The target is a VOC family protein from Bacteroidota.

Target sequence: MSTRLLPTLSVRRGKEAVDFYKKAFNAFEIMMVADPEGNIVAELAIDEVHFIVADEAPDYGNYSPESLSGTTIRMGLEVDDPDGVAAQAVASGAQEVYPVADQSYGYRLGCIEDPFGHRWEIFKKLQ

Starting antibody Fv, with VH and VL each numbered sequentially: VH: EVQLVQSGAEVKKPGASVKVSCKASGYDIDDYLMYWVRQAPGQGLEWIGEIYPMWDYTNFNEKFKSRATLTVDTSTSTAYLELSSLRSEDTAVYYCARRSPRDYWGQGTLVTVSS VL: DIQMTQSPSSLSASVGDRVTITCKASQNIDFYLAWFQQKPGKAPKGLIYSAKNLFSGVPSRFSGSGSGTDFTLTISSLQPEDFATYYCQQTYDNTRTFGQGTKVEIK

Predicted complex (target, then binder):
């Protein structure tokens, strides 16, 4: 038995968010469902890494970054080509927070903010 | 390595039911959506439905919804498609497949429905 | 149901040729389209998801393009192992409709 971490990213405009992650990160849709009001829950995979995207549910205390004007976590995405991945995300509608560059702590790393307010640190280890 | 191994060929009479198994190895069957596709002789592919145990989720092609049942037995790592009220047009090869970035399919199970 | 119409129904080509296969949806499906390959007597194999993304392990000679209603699968340099029937599938709604297939024969 092994423990897995499966984060849920709360957003406004859930369907648009799923489309963004598919375009930006080539995410594979494992599953997507909607309730009668059109709120979605989707499981996506970037390669073998899974995460969930869901429309926010403020009545249950689940708020999006847009609702909070900020976020509490940053999603670290370790990839072979952080320059290319960040560029594709920006071309898909993300905003560059800071560019991919070699950092003193041993990573080539940059940060993008997606159109839904979640931040992604896109990086690789420097040997 | 990931493998999906299906049960052997079946011959059934009209009105009967068939239960095709798909045994998964090399991964946790609960962690991925499993879907079923069939192919009549000389014909194209037809999607039947899908099941994802972690989400307690099933979804069916409306054509099969009243006759098809999808289940997963996690203790044996085996998915099942049961199709009832069989007709001659249900003669086909039935495939299970895992929906994932790396694609995995069972070898297929021929179900023949004849009087 | 969303209908998926493939063209051509069959084609013959030589090893090394560029091959294109088209798929037309009866309504806008954005980029929710997959391509599958099936060799005689074998299970289908996923090639492309979300119109342009390769499944893991698929050779780079396969590529997908298009959005909305018109989609194309391209094989940049046909190999002997590529003779097969190719199917598109819409993944836009829960009917998950396949196209009728395009048979590619090696000359």
């Amino acid at each position: 038995m092994s423990t897995r971490l499966l984060p849920t990213l709360s957003v406004r405009r859930g369907k648009e968010a799923v489309d963004f992650y598919k375009k930006a990160f080539n995410a594979f849709e494992i599953m997507m469902v909607a309730d009668p009001e059109g709120n979605i829950v989707a499981e996506l995979a970037i390669d073998e890494v899974h995460f969930i995207v869901a429309d926010e549910a403020p009545d249950y205390g689940n708020y999006s970054p847009e609702s909070l004007s900020g976020t509490t976590i940053r999603m670290g995405l370790e990839v072979d080509d952080p320059d290319g991945v960040a560029a594709q995300a920006v071309a898909s509608g993300a905003q560059e927070v800071y560019p991919v560059a070699d950092q003193s702590y041993g990573y080539r790393l940059g940060c993008i903010e997606d159109p839904f307010g979640h931040r992604w640190e896109i990086f690789k280890k420097l040997q | 390595e990931v493998q999906l191994v299906q049960s052997g060929a079946e011959v059934k009479k009209p009105g009967a039911s068939v239960k095709v198994s798909c045994k998964a190895s090399g991964y946790d069957i609960d962690d991925y959506l499993m879907y079923w596709v069939r192919q009549a002789p000389g014909q194209g592919l037809e999607w039947i439905g899908e099941i994802y145990p972690m989400w307690d989720y099933t979804n069916f092609n409306e054509k099969f919804k009243s006759r098809a049942t999808l289940t997963v037995d996690t203790s044996t790592s085996t998915a099942y498609l049961e199709l009832s009220s069989l007709r001659s047009e249900d003669t086909a090869v039935y495939y299970c497949a895992r929906r994932s970035p790396r694609d995995y399919w069972g070898q297929g199970t021929l179900v023949t429905v004849s009087s | 149901d969303i209908q998926m119409t493939q063209s051509p129904s069959s084609l013959s080509a030589s090893v090394g040729d560029r091959v294109t296969i088209t798929c037309k949806a009866s309504q806008n499906i954005d980029f929710y389209l997959a391509w599958f390959q099936q060799k005689p007597g074998k299970a289908p194999k996923g090639l492309i998801y979300s119109a342009k993304n390769l499944f893991s392990g698929v050779p780079s000679r396969f590529s997908g393009s298009g959005s909305g209603t018109d989609f194309t699968l391209t094989i940049s340099s046909l190999q002997p192992e590529d003779f097969a029937t190719y199917y598109c599938q819409q993944t836009y709604d829960n009917t998950r409709t396949f196209g009728q297939g395009t048979k590619v024969e090696i000359k």

All structures and outcomes here are computed predictions, with no binding measurements behind them.

## Candidate 1

What does glycine in place of VH Tyr57, in CDR-H2, do?

It is predicted to be severely damaging. The tyrosine lies against target Met31 and Val33, and with glycine the complex cannot be modelled reliably. The ring probably provides needed cover for this hydrophobic strand, though glycine may also loosen the loop.

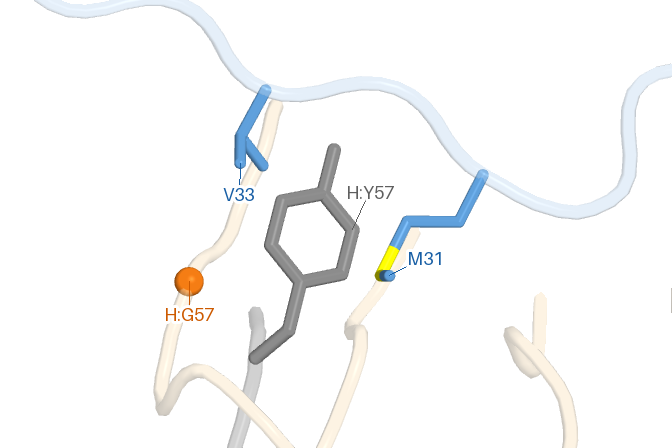
Glycine in place of VH Tyr57 near target Met31 and Val33, with the old side chain gray, the new residue orange and the target's residues blue. Each close-up shows one of several predicted models, with close polar atoms joined by dashes; the description keeps to bonds found in a majority of the models.

## Candidate 2

How does lysine in place of VH Ser100, in CDR-H3, fare?

The prediction is heavy damage. Serine only grazes target Phe28 and Ile30, and lysine leaves no dependable binding arrangement. A long, charged side chain may not fit beside these hydrophobic residues.

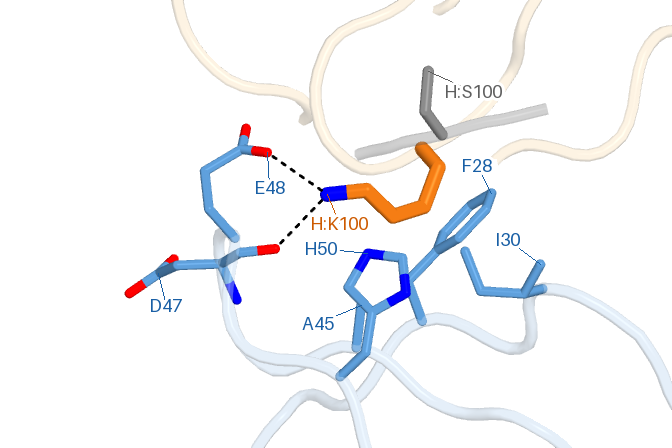
Lysine in place of VH Ser100, with target Phe28, Ile30, Ala45, Asp47, Glu48 and His50.

## Candidate 3

What follows from lysine in place of VH Arg99, in CDR-H3?

This mutation is predicted to be advantageous, and the candidate becomes the running best. Both residues rest against target Phe28 and Ile30, although lysine lacks arginine's hydrogen bond to the Ile30 backbone in this model. The contacts do not explain the gain, but a slimmer positive group may fit more easily.

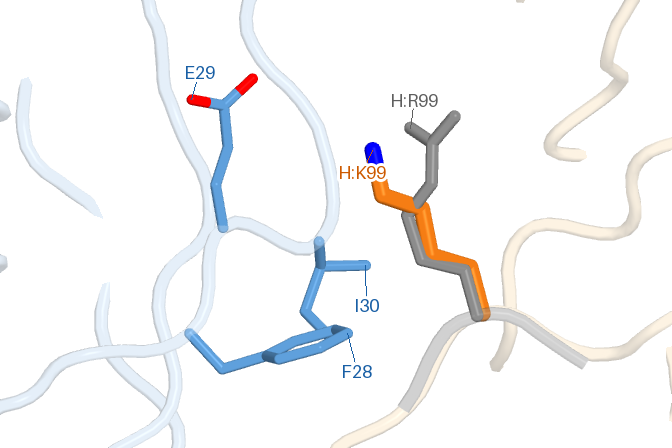
Lysine in place of VH Arg99, with target Phe28, Glu29 and Ile30.

## Candidate 4

What is the effect of isoleucine in place of VL Phe55, in CDR-L2?

It is predicted to be damaging. Phenylalanine sits against target Phe28, which isoleucine scarcely reaches. Hydrophobicity alone seems insufficient without the ring's reach and flat face.

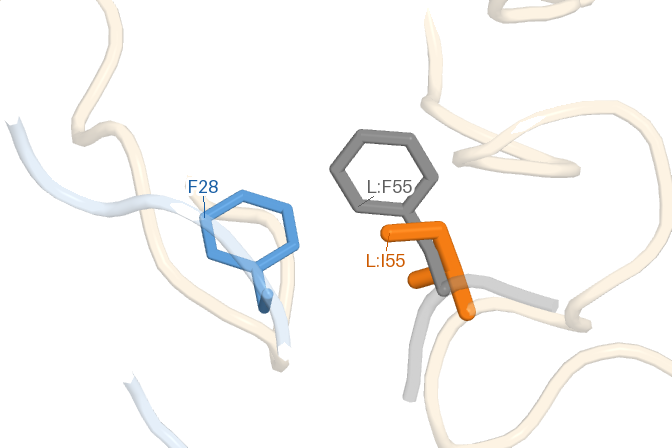
Isoleucine in place of VL Phe55, beside target Phe28.

## Candidate 5

What happens with glutamate in place of VH Lys99?

Severe damage is predicted. Glutamate keeps the contact with target Phe28 but loses Ile30. VH Tyr32 picks up Ile30 and a hydrogen bond to target Glu48, evidently too little to compensate. A negative charge is probably unwelcome near target Glu29.

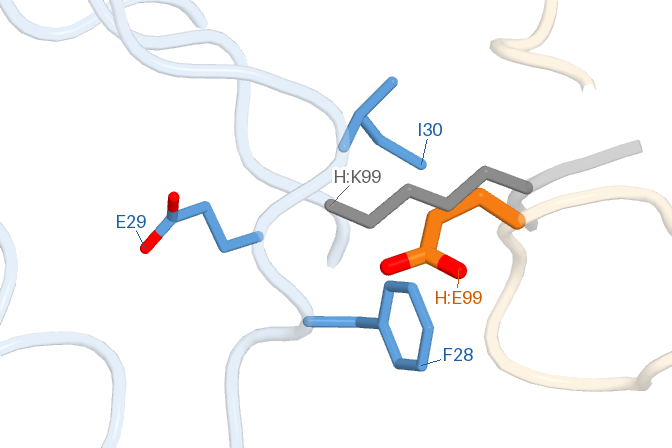
Glutamate in place of VH Lys99, with target Phe28, Glu29 and Ile30.

## Candidate 6

What does arginine in place of VL Tyr49, a framework residue, bring?

The mutation is predicted to be highly damaging. Tyrosine hydrogen-bonds to the backbone of target Asn26 while leaning on Phe28. Arginine yields no trustworthy model of the complex, perhaps because its flexible, charged chain cannot fill both roles.

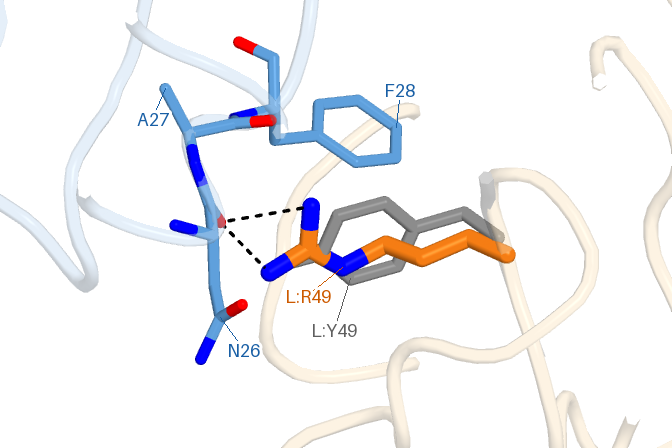
Arginine in place of VL Tyr49, with target Asn26, Ala27 and Phe28.

## Candidate 7

And leucine in place of VL Tyr49?

This too is predicted to be very damaging, and the antibody's placement is again uncertain. Leucine is hydrophobic, but it is shorter than tyrosine and has no hydroxyl for the backbone of target Asn26, which may explain the result.

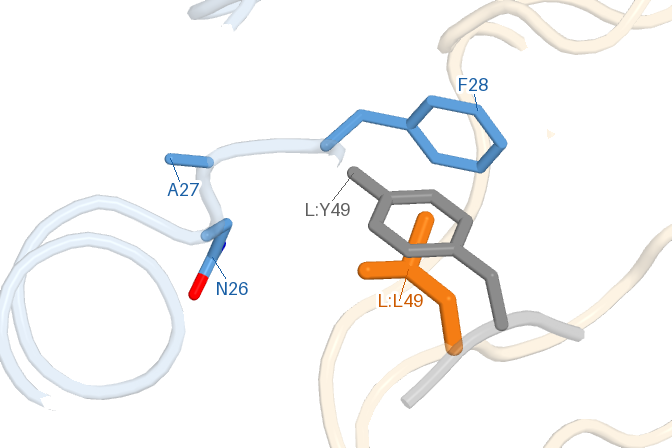
Leucine in place of VL Tyr49, with target Asn26, Ala27 and Phe28.

## Candidate 8

How does threonine in place of VH Asp28, in CDR-H1, turn out?

It is predicted to be tolerated, with no real change, so the running best stands. Aspartate brushes target Met1, while threonine makes no lasting contact. Neither that touch nor the charge appears to matter much.

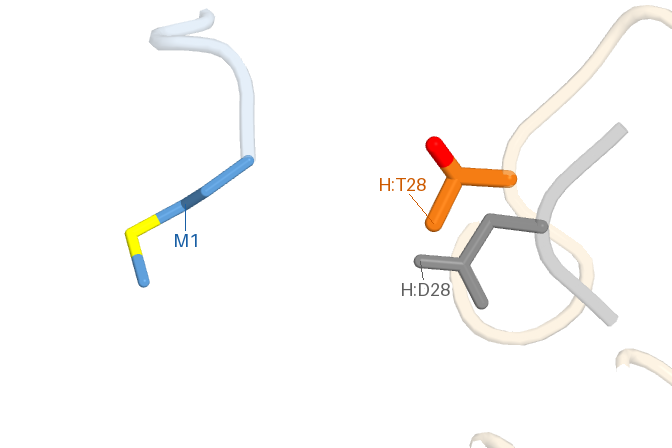
Threonine in place of VH Asp28, near target Met1.

## Candidate 9

What about glutamate in place of VH Asp28?

This mutation is also predicted to be tolerated, and it is not kept. The longer side chain settles against target Met1 without benefit, suggesting that the target's probably mobile terminus offers little to grip.

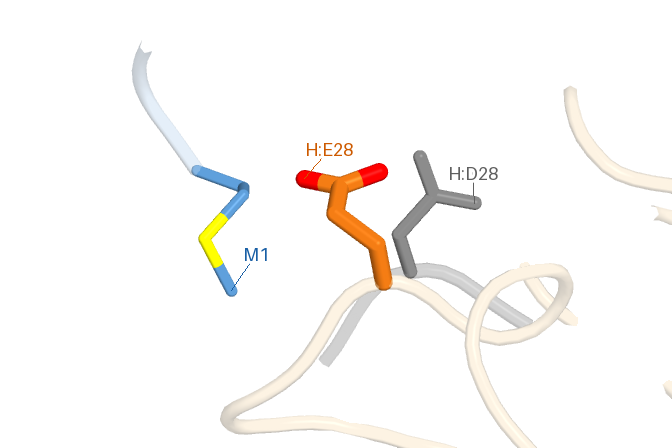
Glutamate in place of VH Asp28, near target Met1.

## Candidate 10

What comes of tryptophan in place of VL Phe31, in CDR-L1?

The change is predicted to be damaging. Phenylalanine lies along a target helix, touching Asp19, Lys22 and Lys23, whereas tryptophan misses Lys23. The bulkier ring may sit less well against the hydrocarbon stems of the lysines.

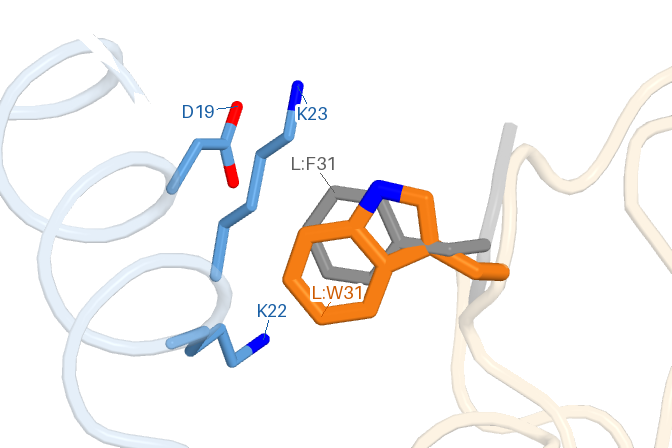
Tryptophan in place of VL Phe31, with target Asp19, Lys22 and Lys23.

## Candidate 11

Where does alanine in place of VH Leu33, in CDR-H1, lead?

It is predicted to be advantageous and joins VH Lys99 in the running best. Leucine presses against target Ile30 and Met31, while alanine only skims Ile30. However, VH Tyr32 gains contact with Ile30 and a hydrogen bond to target His50, and VL Tyr49 closes against target Asn26. Removing bulk may let these neighbors seat better.

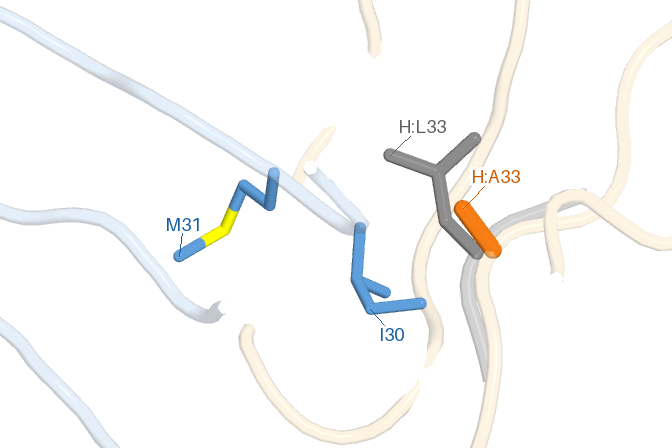
Alanine in place of VH Leu33, with target Ile30 and Met31.

## Candidate 12

With VH Ala33 present, what does arginine in place of VH Lys99 do?

The reversal is predicted to be strongly damaging. Arginine keeps target Phe28 and forms a salt bridge with Glu29, but gives up Ile30. VL Lys52 gains a hydrogen bond to target Asn26, while VL Tyr49 loses its packing there and VL Asn53 loses its bond to the backbone of target Lys22. The larger group seems to shift the interface at a cost the salt bridge cannot repay.

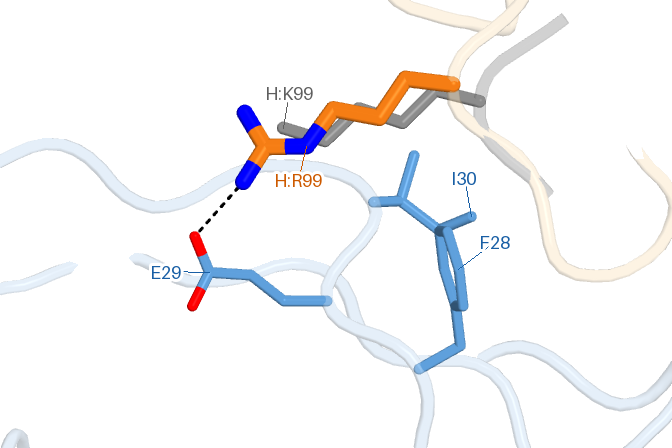
Arginine in place of VH Lys99, with target Phe28, Glu29 and Ile30.

## Candidate 13

What results from proline in place of VL Thr95, in CDR-L3?

Proline is predicted to be tolerated, making no appreciable difference, and is not carried forward. Neither residue contacts the target consistently. VL Asn53 loses its hydrogen bond to the backbone of target Lys22, hinting that this bond is dispensable.

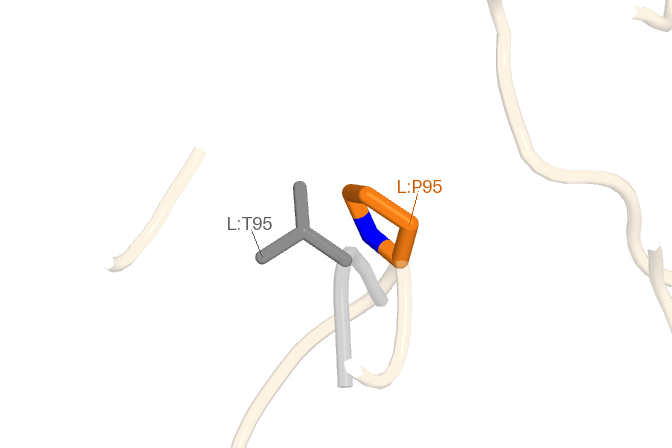
Proline in place of VL Thr95, with no target residue close enough to be drawn.

## Candidate 14

How does threonine in place of VL Asn53, in CDR-L2, compare?

The prediction is advantageous, so the mutation enters the running best. Threonine keeps asparagine's contact with target Asn26 but not its hydrogen bond to the Lys22 backbone. VH Pro101 gains contact with target Asp47, while VL Tyr49 stops packing against Asn26. The compact side chain may allow a better overall fit, though these trades do not clearly explain the gain.

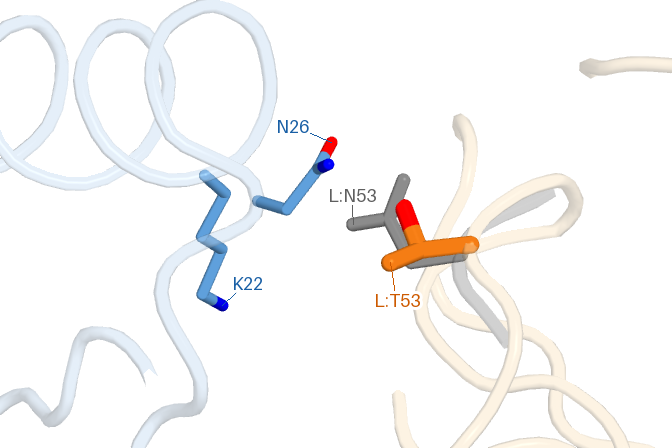
Threonine in place of VL Asn53, with target Lys22 and Asn26.

## Candidate 15

What does tyrosine in place of VL Phe31 change?

It is predicted to be damaging. Tyrosine still touches target Asp19 and Lys22 and adds a hydrogen bond to Asp19, and VL Asp30 no longer sits near that like charge. Yet, as with tryptophan, contact with target Lys23 disappears. Covering both lysines appears to matter more than these polar gains.

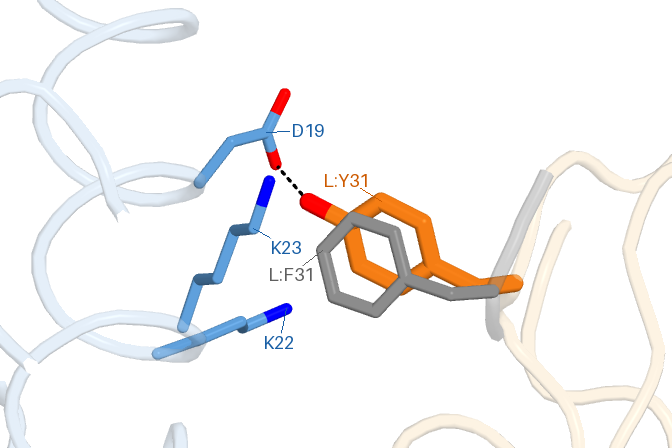
Tyrosine in place of VL Phe31, with target Asp19, Lys22 and Lys23.

## Candidate 16

What happens with serine in place of VL Tyr49?

The predicted damage is large. Serine still touches target Phe28 but loses the hydrogen bond to the Asn26 backbone, and VH Pro101 loses target Asp47. Together with arginine and leucine, this suggests that the site needs a hydroxyl held at the end of a rigid ring.

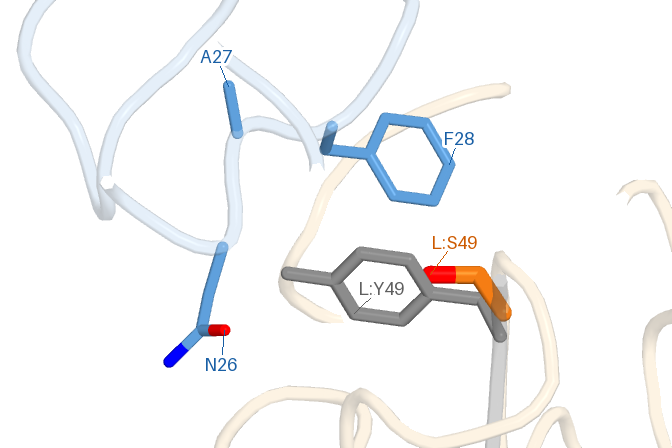
Serine in place of VL Tyr49, with target Asn26, Ala27 and Phe28.

## The resulting design

The best design overall is candidate 14, which carries VH Ala33, VH Lys99 and VL Thr53. It is predicted to be far better than the start, with a confidently modelled interface.

Final sequence: VH: EVQLVQSGAEVKKPGASVKVSCKASGYDIDDYAMYWVRQAPGQGLEWIGEIYPMWDYTNFNEKFKSRATLTVDTSTSTAYLELSSLRSEDTAVYYCARKSPRDYWGQGTLVTVSS VL: DIQMTQSPSSLSASVGDRVTITCKASQNIDFYLAWFQQKPGKAPKGLIYSAKTLFSGVPSRFSGSGSGTDFTLTISSLQPEDFATYYCQQTYDNTRTFGQGTKVEIK

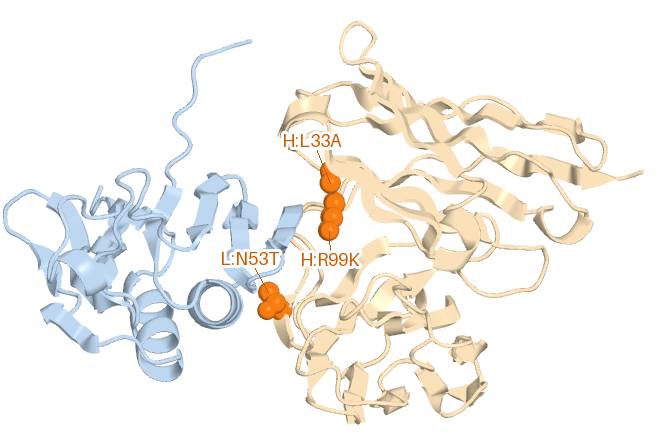
The whole final complex, with the target pale blue, the binder pale orange and the side chains that differ from the start as orange spheres.

## What the target wants

The predictions favor aromatic cover for the target strand from Phe28 to Val33: VL Tyr49 and VL Phe55 at Phe28, and VH Tyr57 over Met31 and Val33. VL Tyr49 also bonds to the backbone of target Asn26. Lysine is preferred at VH 99, where in the final model it touches target Phe28 and Ile30 and hydrogen-bonds to the Ile30 backbone. Phenylalanine at VL 31 best suits the helix bearing target Asp19, Lys22 and Lys23. Compact residues are favored at VH 33, VH 100 and VL 53, while VH 28 and VL 95 seem permissive.

Other modelled contacts were never tested by mutation. VH Tyr52 and VH Trp55 cover target Met31 and hydrogen-bond to Glu43, VH Tyr32 bonds to target His50, and VH Pro101 meets target Phe28, Ala45 and Asp47. VH Asp31 pairs with target Arg4, and VL Tyr32 bonds to target Lys15 and Asp19.

The predictions argue against removing the rings at VH 57, VL 49 or VL 55, enlarging the ring at VL 31, and placing lysine at VH 100 or glutamate or arginine at VH 99. They also disfavor gaining a hydrogen bond or salt bridge at the expense of packing against target Ile30 or Lys23.